The target was a dimethyladenosine transferase from Actinomycetota, or possibly one domain of it. Its binding site combined a helix rich in aromatic residues with neighbouring strands and loops.

Target sequence: MSQNDKQVSASREIAASAESLFKIVADASFHPVIDGSGTVRSSTGKSEPLRLGSKFGMNMKMGLPYRLTSTVVEFEQDRRIAWQHPGKHIWRYTFEPLDEVDGKPRTLVTETFDWAPSPIKFYIEGFGWPKRHKVNMAKTLEKLDAYVTNRASAL

Starting binder, a 125-residue nanobody: QVQLVESGGGVVQPGRSLRLSCAASGSVSSIIVEGWYRQAPGKQRELVASILVEPGKTNYADSVKGRFTISRDNSKNTMYLQMNSLKPEDTAVYYCYAFALIWKTKDGAWFELYWGQGTQVTVSS

This is the structural model for those sequences.
């Protein structure tokens, strides 16, 4: 069975460099700031750049508060980062630089939810999480865009 | 914490049946999903069957539907895999797993995934 059957994605063009966007996403302390789901409350560690094999914790709430630890499983500086949750499903970001507009960099950012490797994949599907995650990923990309736009405006 | 112990593997002829058991101990009330993976020599581990502890909903890989049945005895905290009409391609190490929301003293509640040690199933003439 194809891995593509178990993935959903959202994409957004953002007027910022791949380097600057990657730096935000590769720092777990910013995940609550850009989270479109409303479930990510805070990171458990210091603000440090993530690398391949990095483990980072998140304080979560979905009615009940809980924690999880993620592990970075894919890493290409300024181009791709992915982490795996305890259920083995994967969250992936890719950053594709585009042609500049008016001398300013632009990037196509794609967030992908991949549940193919998960031992709980049937229940992920049965509770409708992939559709919900796609909406929330689009919101995350909107918040990321707004965050970099607000920083540029404030400067 | 959760500990999982598989049993019931063995060598059988094609067309015969086996029943695997997975006994859970420790923080067993925290288990949300249990199931079985298998890994044949030289192949990737594949999901075989799973069960949501409450209300007991089951799911199966296409390769085993109609032949395998997963069930759970909640009073014994034991999961079973009834394997009927076994084929040589069912030969693998079978692993049980559990996905749980575990209370860790001082750290709060955490999602955790636990694995058994595996039990060998061999289907051959």

Numbering is sequential along each chain and follows no antibody scheme. Initially, the binder's CDR2 lay against target Phe122, Tyr123 and Phe127 on the helix, while CDR3 followed the target strand from Tyr66 to Thr69 and reached the loops around Pro86 and Pro119. Each step made one or more swaps in the incumbent, the best design so far. All structures and outcomes came from computational prediction rather than measurement, and real binding may differ.

## Step 1: Position 30

With arginine in place of Ser30 in CDR1, predicted binding was far stronger, and the swap was kept. Neither residue made steady contact with the target, so the gain had no direct explanation. Elsewhere, binder Tyr37 took over from Tyr97 in hydrogen bonding to the backbone of target Pro119, and binder Ser50 and Leu52 replaced Leu47 against target Phe122, suggesting an indirect change in fit.

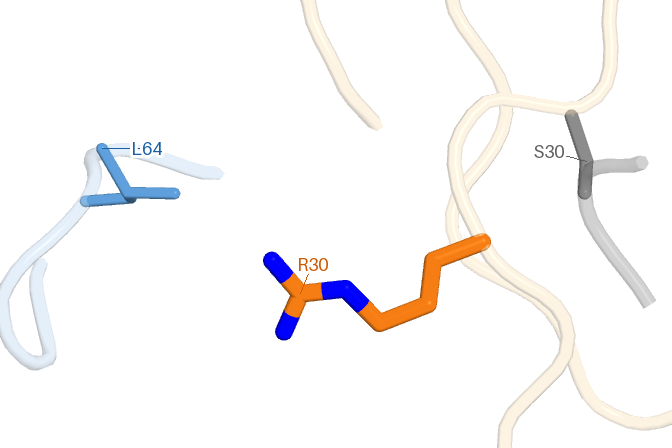
Arginine (orange) in place of Ser30 (gray), with target Leu64 in blue. Each close-up shows one of several predicted models, with close polar atoms joined by dashes; some don't hold up in repeat predictions, and the text doesn't count them.

## Step 2: Position 32

Threonine in place of Ile32 in CDR1 came out far behind in the prediction and was discarded. Isoleucine had rested against target Tyr123, whereas threonine found no lasting partner. The smaller, more polar side chain probably could not cover that ring.

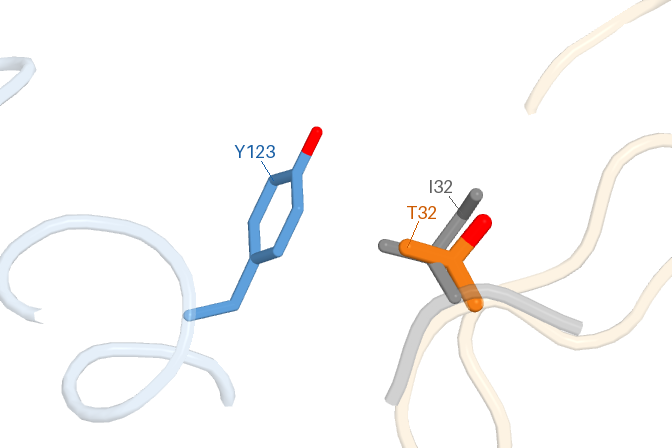
Threonine in place of Ile32, with target Tyr123.

## Step 3: Position 109

Leucine in place of Ala109 in CDR3 left predicted affinity about the same, and the incumbent stayed. Both residues formed a backbone-to-backbone hydrogen bond with target Arg67, an interaction that needs no particular side chain.

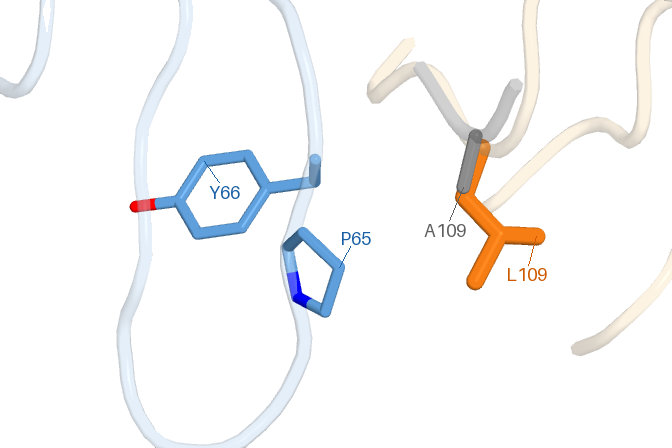
Leucine in place of Ala109, with target Pro65 and Tyr66.

## Step 4: Position 111

Glutamine in place of Phe111 in CDR3 improved the modelled interface and was carried forward. It preserved the contact with target Tyr66 and the backbone pairing with Arg67, and also reached Leu68. Binder Phe99 now met target Tyr123, and binder Leu101 met target Tyr66. A slimmer, flexible side chain may have let the loop settle more closely along the strand.

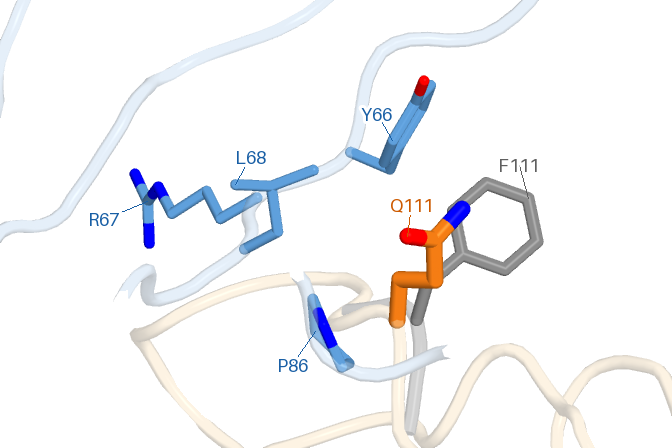
Glutamine in place of Phe111, with target Tyr66, Arg67, Leu68 and Pro86.

## Step 5: Position 109 again

Leucine in place of Ala109, tried on the new incumbent, came out roughly level in the prediction and was not adopted. This time it touched target Tyr66 while keeping the backbone bond to Arg67, but the added contact apparently counted for little.

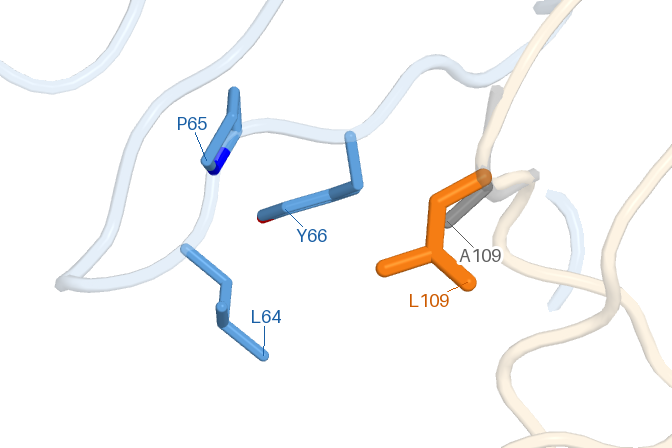
Leucine in place of Ala109, with target Leu64, Pro65 and Tyr66.

## Step 6: Position 52

Isoleucine in place of Leu52 in CDR2 made little difference to predicted binding, so leucine remained. Either isomer lay against target Phe122, Tyr123 and Phe127. Similar hydrophobic bulk seemed sufficient for this aromatic patch, even though binder Ser50 and Phe99 lost their contacts with the helix.

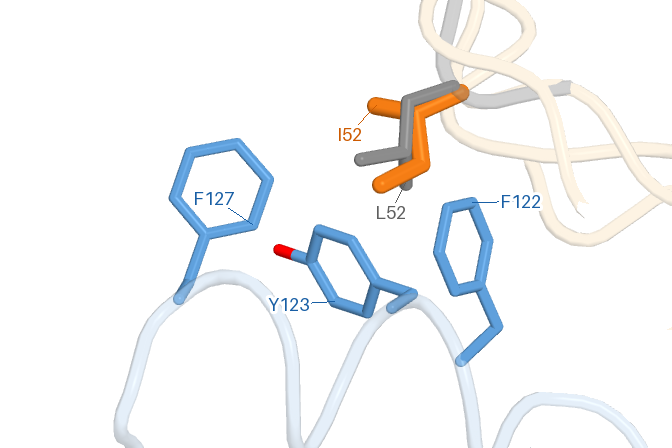
Isoleucine in place of Leu52, with target Phe122, Tyr123 and Phe127.

## Step 7: Position 111 again

With histidine in place of Gln111, predicted affinity was lower, and glutamine was retained. Histidine still engaged target Tyr66 and Arg67 but lost Leu68, and binder Phe99 parted from target Tyr123. The pattern resembled that of the original phenylalanine, suggesting that a rigid ring fitted here less well than a flexible chain.

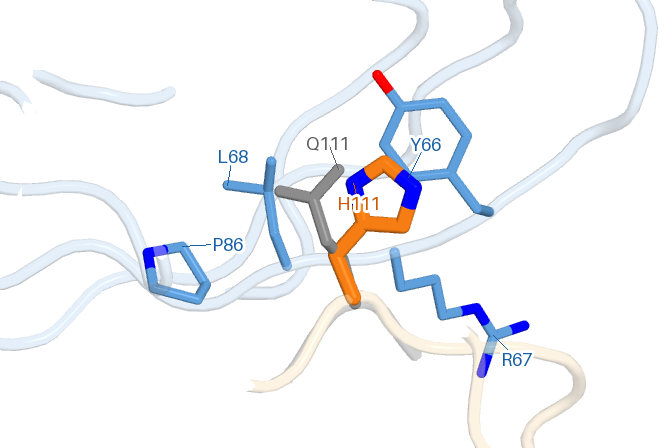
Histidine in place of Gln111, with target Tyr66, Arg67, Leu68 and Pro86.

## Step 8: Positions 55 and 57

Arginine in place of Pro55 and serine in place of Lys57, both in CDR2, were together predicted to boost binding, and both entered the incumbent. Proline had lacked a stable contact, but arginine lay against target Phe127 and hydrogen bonded to the backbone of Gly126. Serine only grazed target Phe122, on which lysine had rested. Arginine's long stem and hydrogen-donating tip suit a ring beside a backbone carbonyl, although the contributions of the two swaps were not separated.

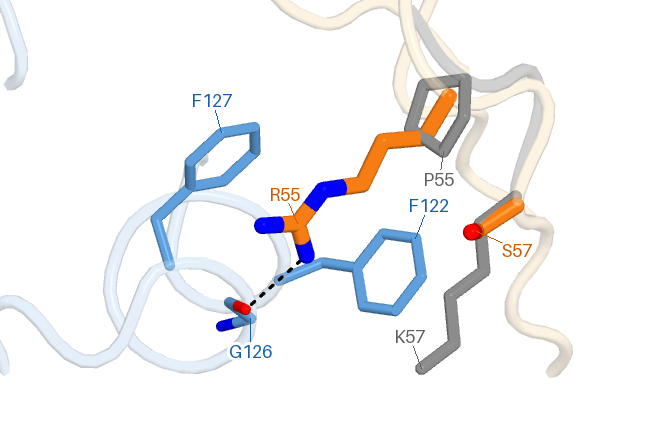
Arginine in place of Pro55 and serine in place of Lys57, with target Phe122, Gly126 and Phe127.

## Step 9: Positions 55 and 107

With leucine in place of Arg55 and asparagine in place of Asp107 in CDR3, the modelled interface deteriorated sharply, and neither was kept. Leucine still touched target Phe127 but could not hydrogen bond to Gly126. Asparagine retained a backbone hydrogen bond to target Arg67 but, being neutral, gave up the salt bridge. Either polar loss, or both, could have been responsible.

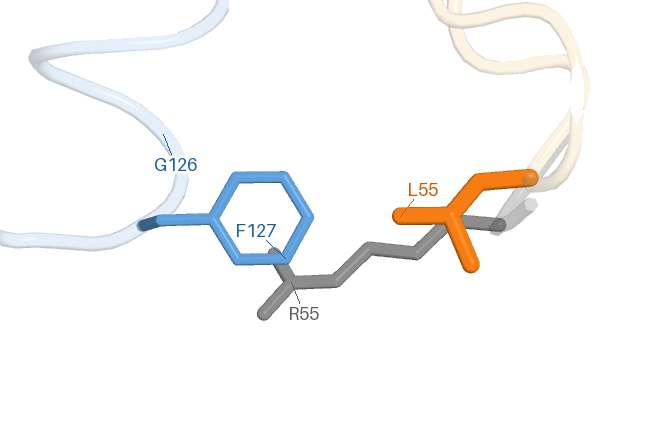
Leucine in place of Arg55, with target Gly126 and Phe127.

## Step 10: Positions 99 and 113

Leucine in place of Phe99 and methionine in place of Leu113, both in CDR3, made predicted binding much weaker and were dropped. The new leucine held target Ile120 and Tyr123 but no longer reached Pro86 and Gly87. Methionine stayed on target Pro119 while trading Lys88 for Ile120. Uncovering the target's Pro86 to Lys88 stretch was a plausible cause, to which both swaps contributed.

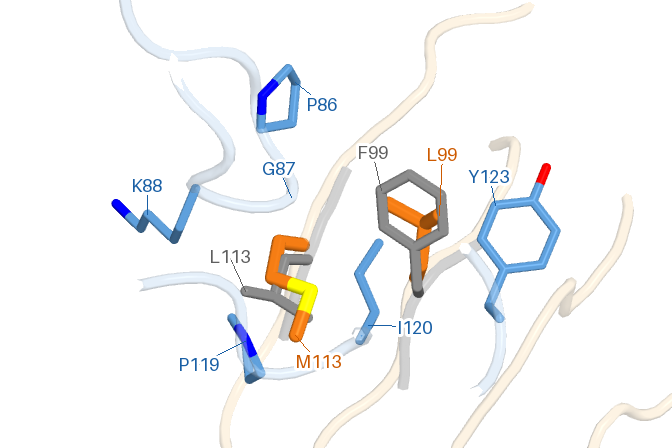
Leucine in place of Phe99 and methionine in place of Leu113, with target Pro86, Gly87, Lys88, Pro119, Ile120 and Tyr123.

## Step 11: Position 50

Histidine in place of Ser50 in CDR2 was predicted to diminish binding greatly, and serine stayed. Both touched target Phe122, but binder Phe99 now lost target Pro86 and Tyr123. The larger side chain may have wedged the surfaces apart.

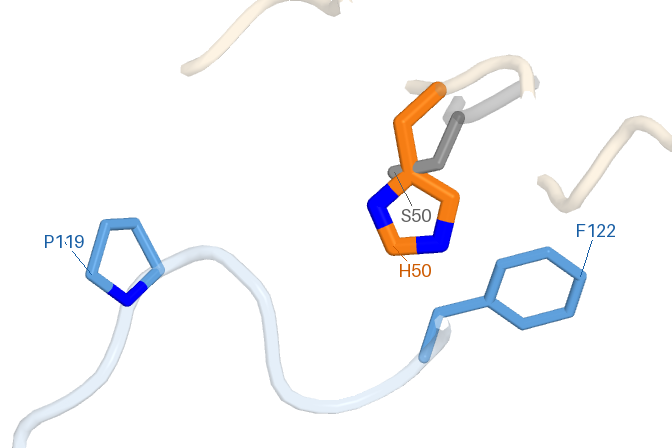
Histidine in place of Ser50, with target Pro119 and Phe122.

## Step 12: Positions 52 and 112

The design with serine in place of Leu52 and valine in place of Glu112 in CDR3 fell far behind in the prediction and was set aside. Serine kept target Phe122 but lost Tyr123 and Phe127, while binder position 112 only brushed target Pro86 before and after. Reduced cover of the aromatic patch seemed the likelier cause, though it was not isolated.

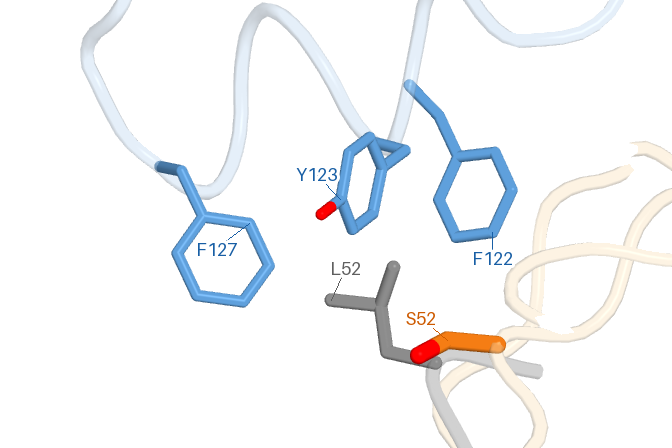
Serine in place of Leu52, with target Phe122, Tyr123 and Phe127.

## Step 13: Position 52 alone

Asparagine in place of Leu52 gave far lower predicted affinity, leaving the incumbent unchanged. Close to leucine in size but polar, it retained target Tyr123 and lost Phe122 and Phe127. Given the tolerance for isoleucine, this pointed to a need for hydrophobic character here.

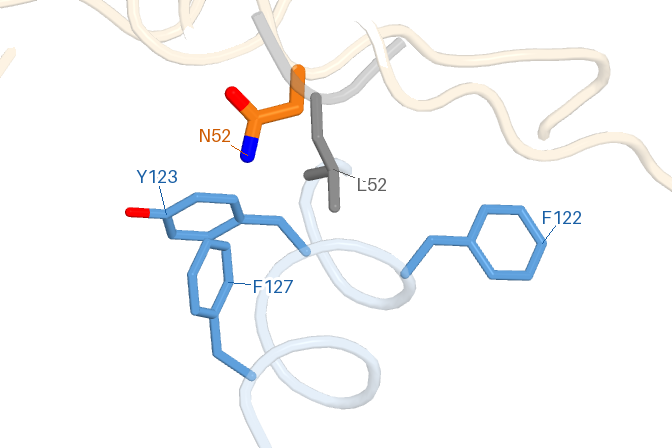
Asparagine in place of Leu52, with target Phe122, Tyr123 and Phe127.

## Step 14: Position 59

With serine in place of Asn59 in CDR2, predicted binding weakened greatly, and the swap was rejected. Both residues touched target Phe122, so the local contact did not explain the result. Binder Tyr37 ceded its hydrogen bond with target Pro119 to binder Tyr97, as in steps 9, 12 and 13, perhaps reflecting a wider shift in seating.

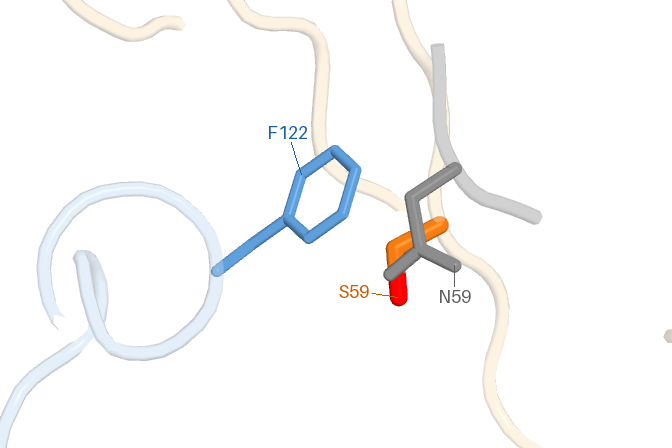
Serine in place of Asn59, with target Phe122.

## Step 15: Position 109 revisited

Glutamine in place of Ala109 came out behind in the prediction, so alanine remained. Glutamine kept the backbone pairing with target Arg67 and added both a hydrogen bond to the Pro65 backbone and contact with Tyr66, while binder Ser50 lost target Phe122. Since leucine had been tolerated, the cost of partly burying a polar amide was a more plausible explanation than size.

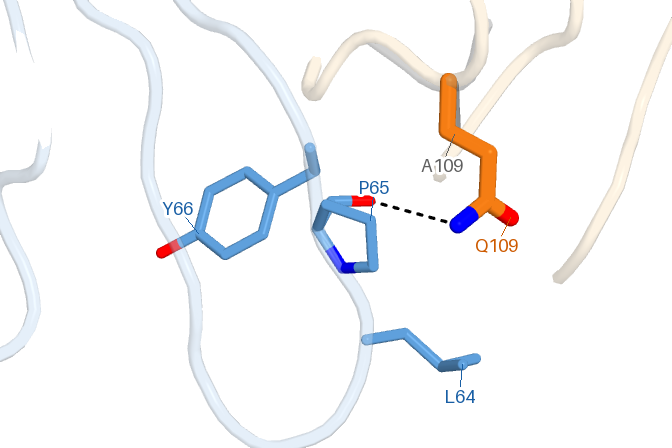
Glutamine in place of Ala109, with target Leu64, Pro65 and Tyr66.

## Step 16: Positions 55 and 101

Histidine in place of Arg55, with phenylalanine in place of Leu101 in CDR3, lowered predicted affinity, and the pair was discarded. The shorter histidine lost arginine's hold on target Gly126 and Phe127, whereas phenylalanine lay against target Tyr66 as leucine had.

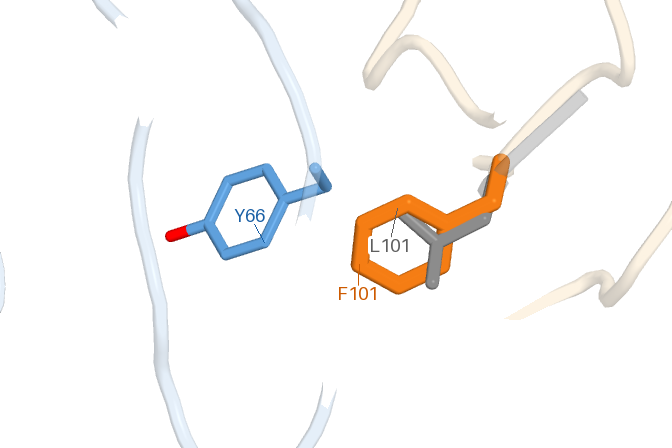
Phenylalanine in place of Leu101, with target Tyr66.

## Step 17: Position 101 alone

By itself, phenylalanine in place of Leu101 left predicted binding essentially unchanged and was not taken up. Target Tyr66 accepted either hydrophobic partner, which implied that the preceding decline came mainly from replacing binder Arg55.

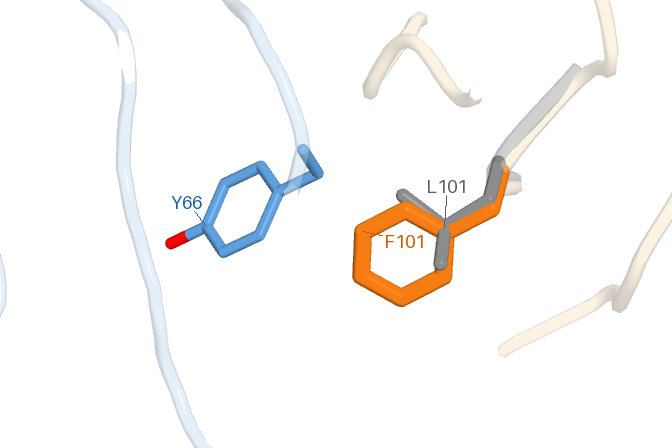
Phenylalanine in place of Leu101 as a single swap, with target Tyr66.

## Step 18: Position 50 again

With arginine in place of Ser50, the modelled interface deteriorated severely, and the incumbent stood. Contact with target Phe122 persisted, but binder Leu52 lost target Phe127, and binder Tyr37 lost its hydrogen bond to target Pro119. As with histidine, there seemed to be too little room for a large residue.

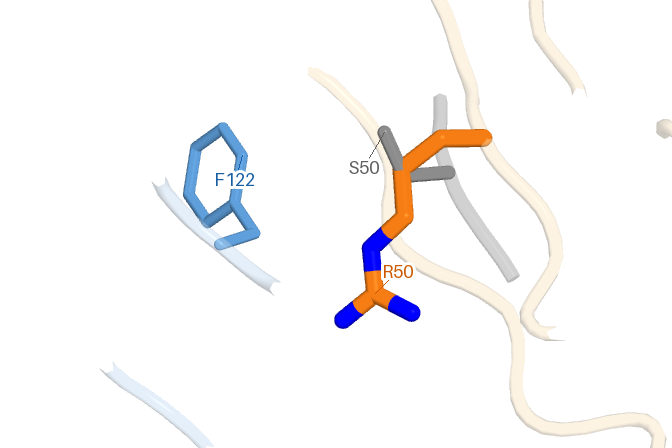
Arginine in place of Ser50, with target Phe122.

## The resulting design and the target's preferences

The best design was the one formed in step 8, with arginine in place of Ser30, arginine in place of Pro55, serine in place of Lys57 and glutamine in place of Phe111. Its predicted binding was far stronger than that of the starting nanobody, and its interface was modelled with confidence.

Final sequence: QVQLVESGGGVVQPGRSLRLSCAASGSVSRIIVEGWYRQAPGKQRELVASILVERGSTNYADSVKGRFTISRDNSKNTMYLQMNSLKPEDTAVYYCYAFALIWKTKDGAWQELYWGQGTQVTVSS

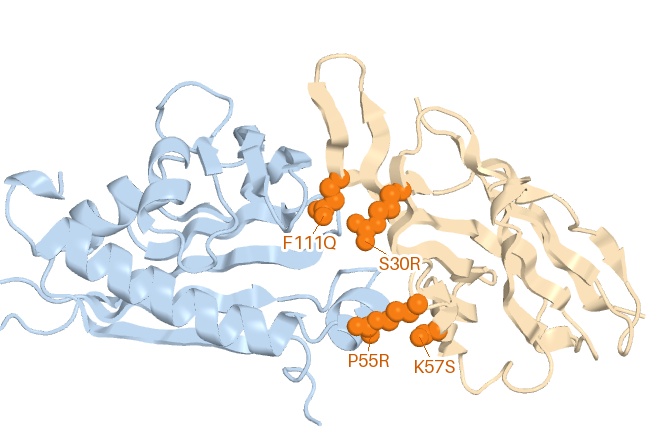
The whole final complex, with the target in pale blue, the binder in pale orange and the side chains that differ from the start as orange spheres.

On the target's aromatic helix, the predictions favored hydrophobic cover from binder Ile32 and from leucine or isoleucine at position 52. Around these they favored a small serine at 50, asparagine at 59, and arginine at 55, which reached target Gly126 and Phe127 and was adopted along with serine at 57. Arginine at binder position 30 was also preferred, despite having no steady contact.

Along the target strand, the predictions favored designs in which binder positions 109 and 111 paired with the backbone of target Arg67, with flexible glutamine at 111 and alanine or leucine at 109. Leucine or phenylalanine at 101 served against target Tyr66. The best design also kept binder Asp107 in a salt bridge with target Arg67, and binder Phe99 and Leu113 over the target loops, although these were tested only in paired swaps. Binder Tyr37 was never swapped, but its hydrogen bond to target Pro119 disappeared in several designs with weaker predicted binding.

The changes to avoid, according to the predictions, were bulk at binder position 50, polar residues at 32 or 52, rings at 111, glutamine at 109, and shortening Arg55 or Asn59. Added contacts alone did not ensure higher predicted affinity.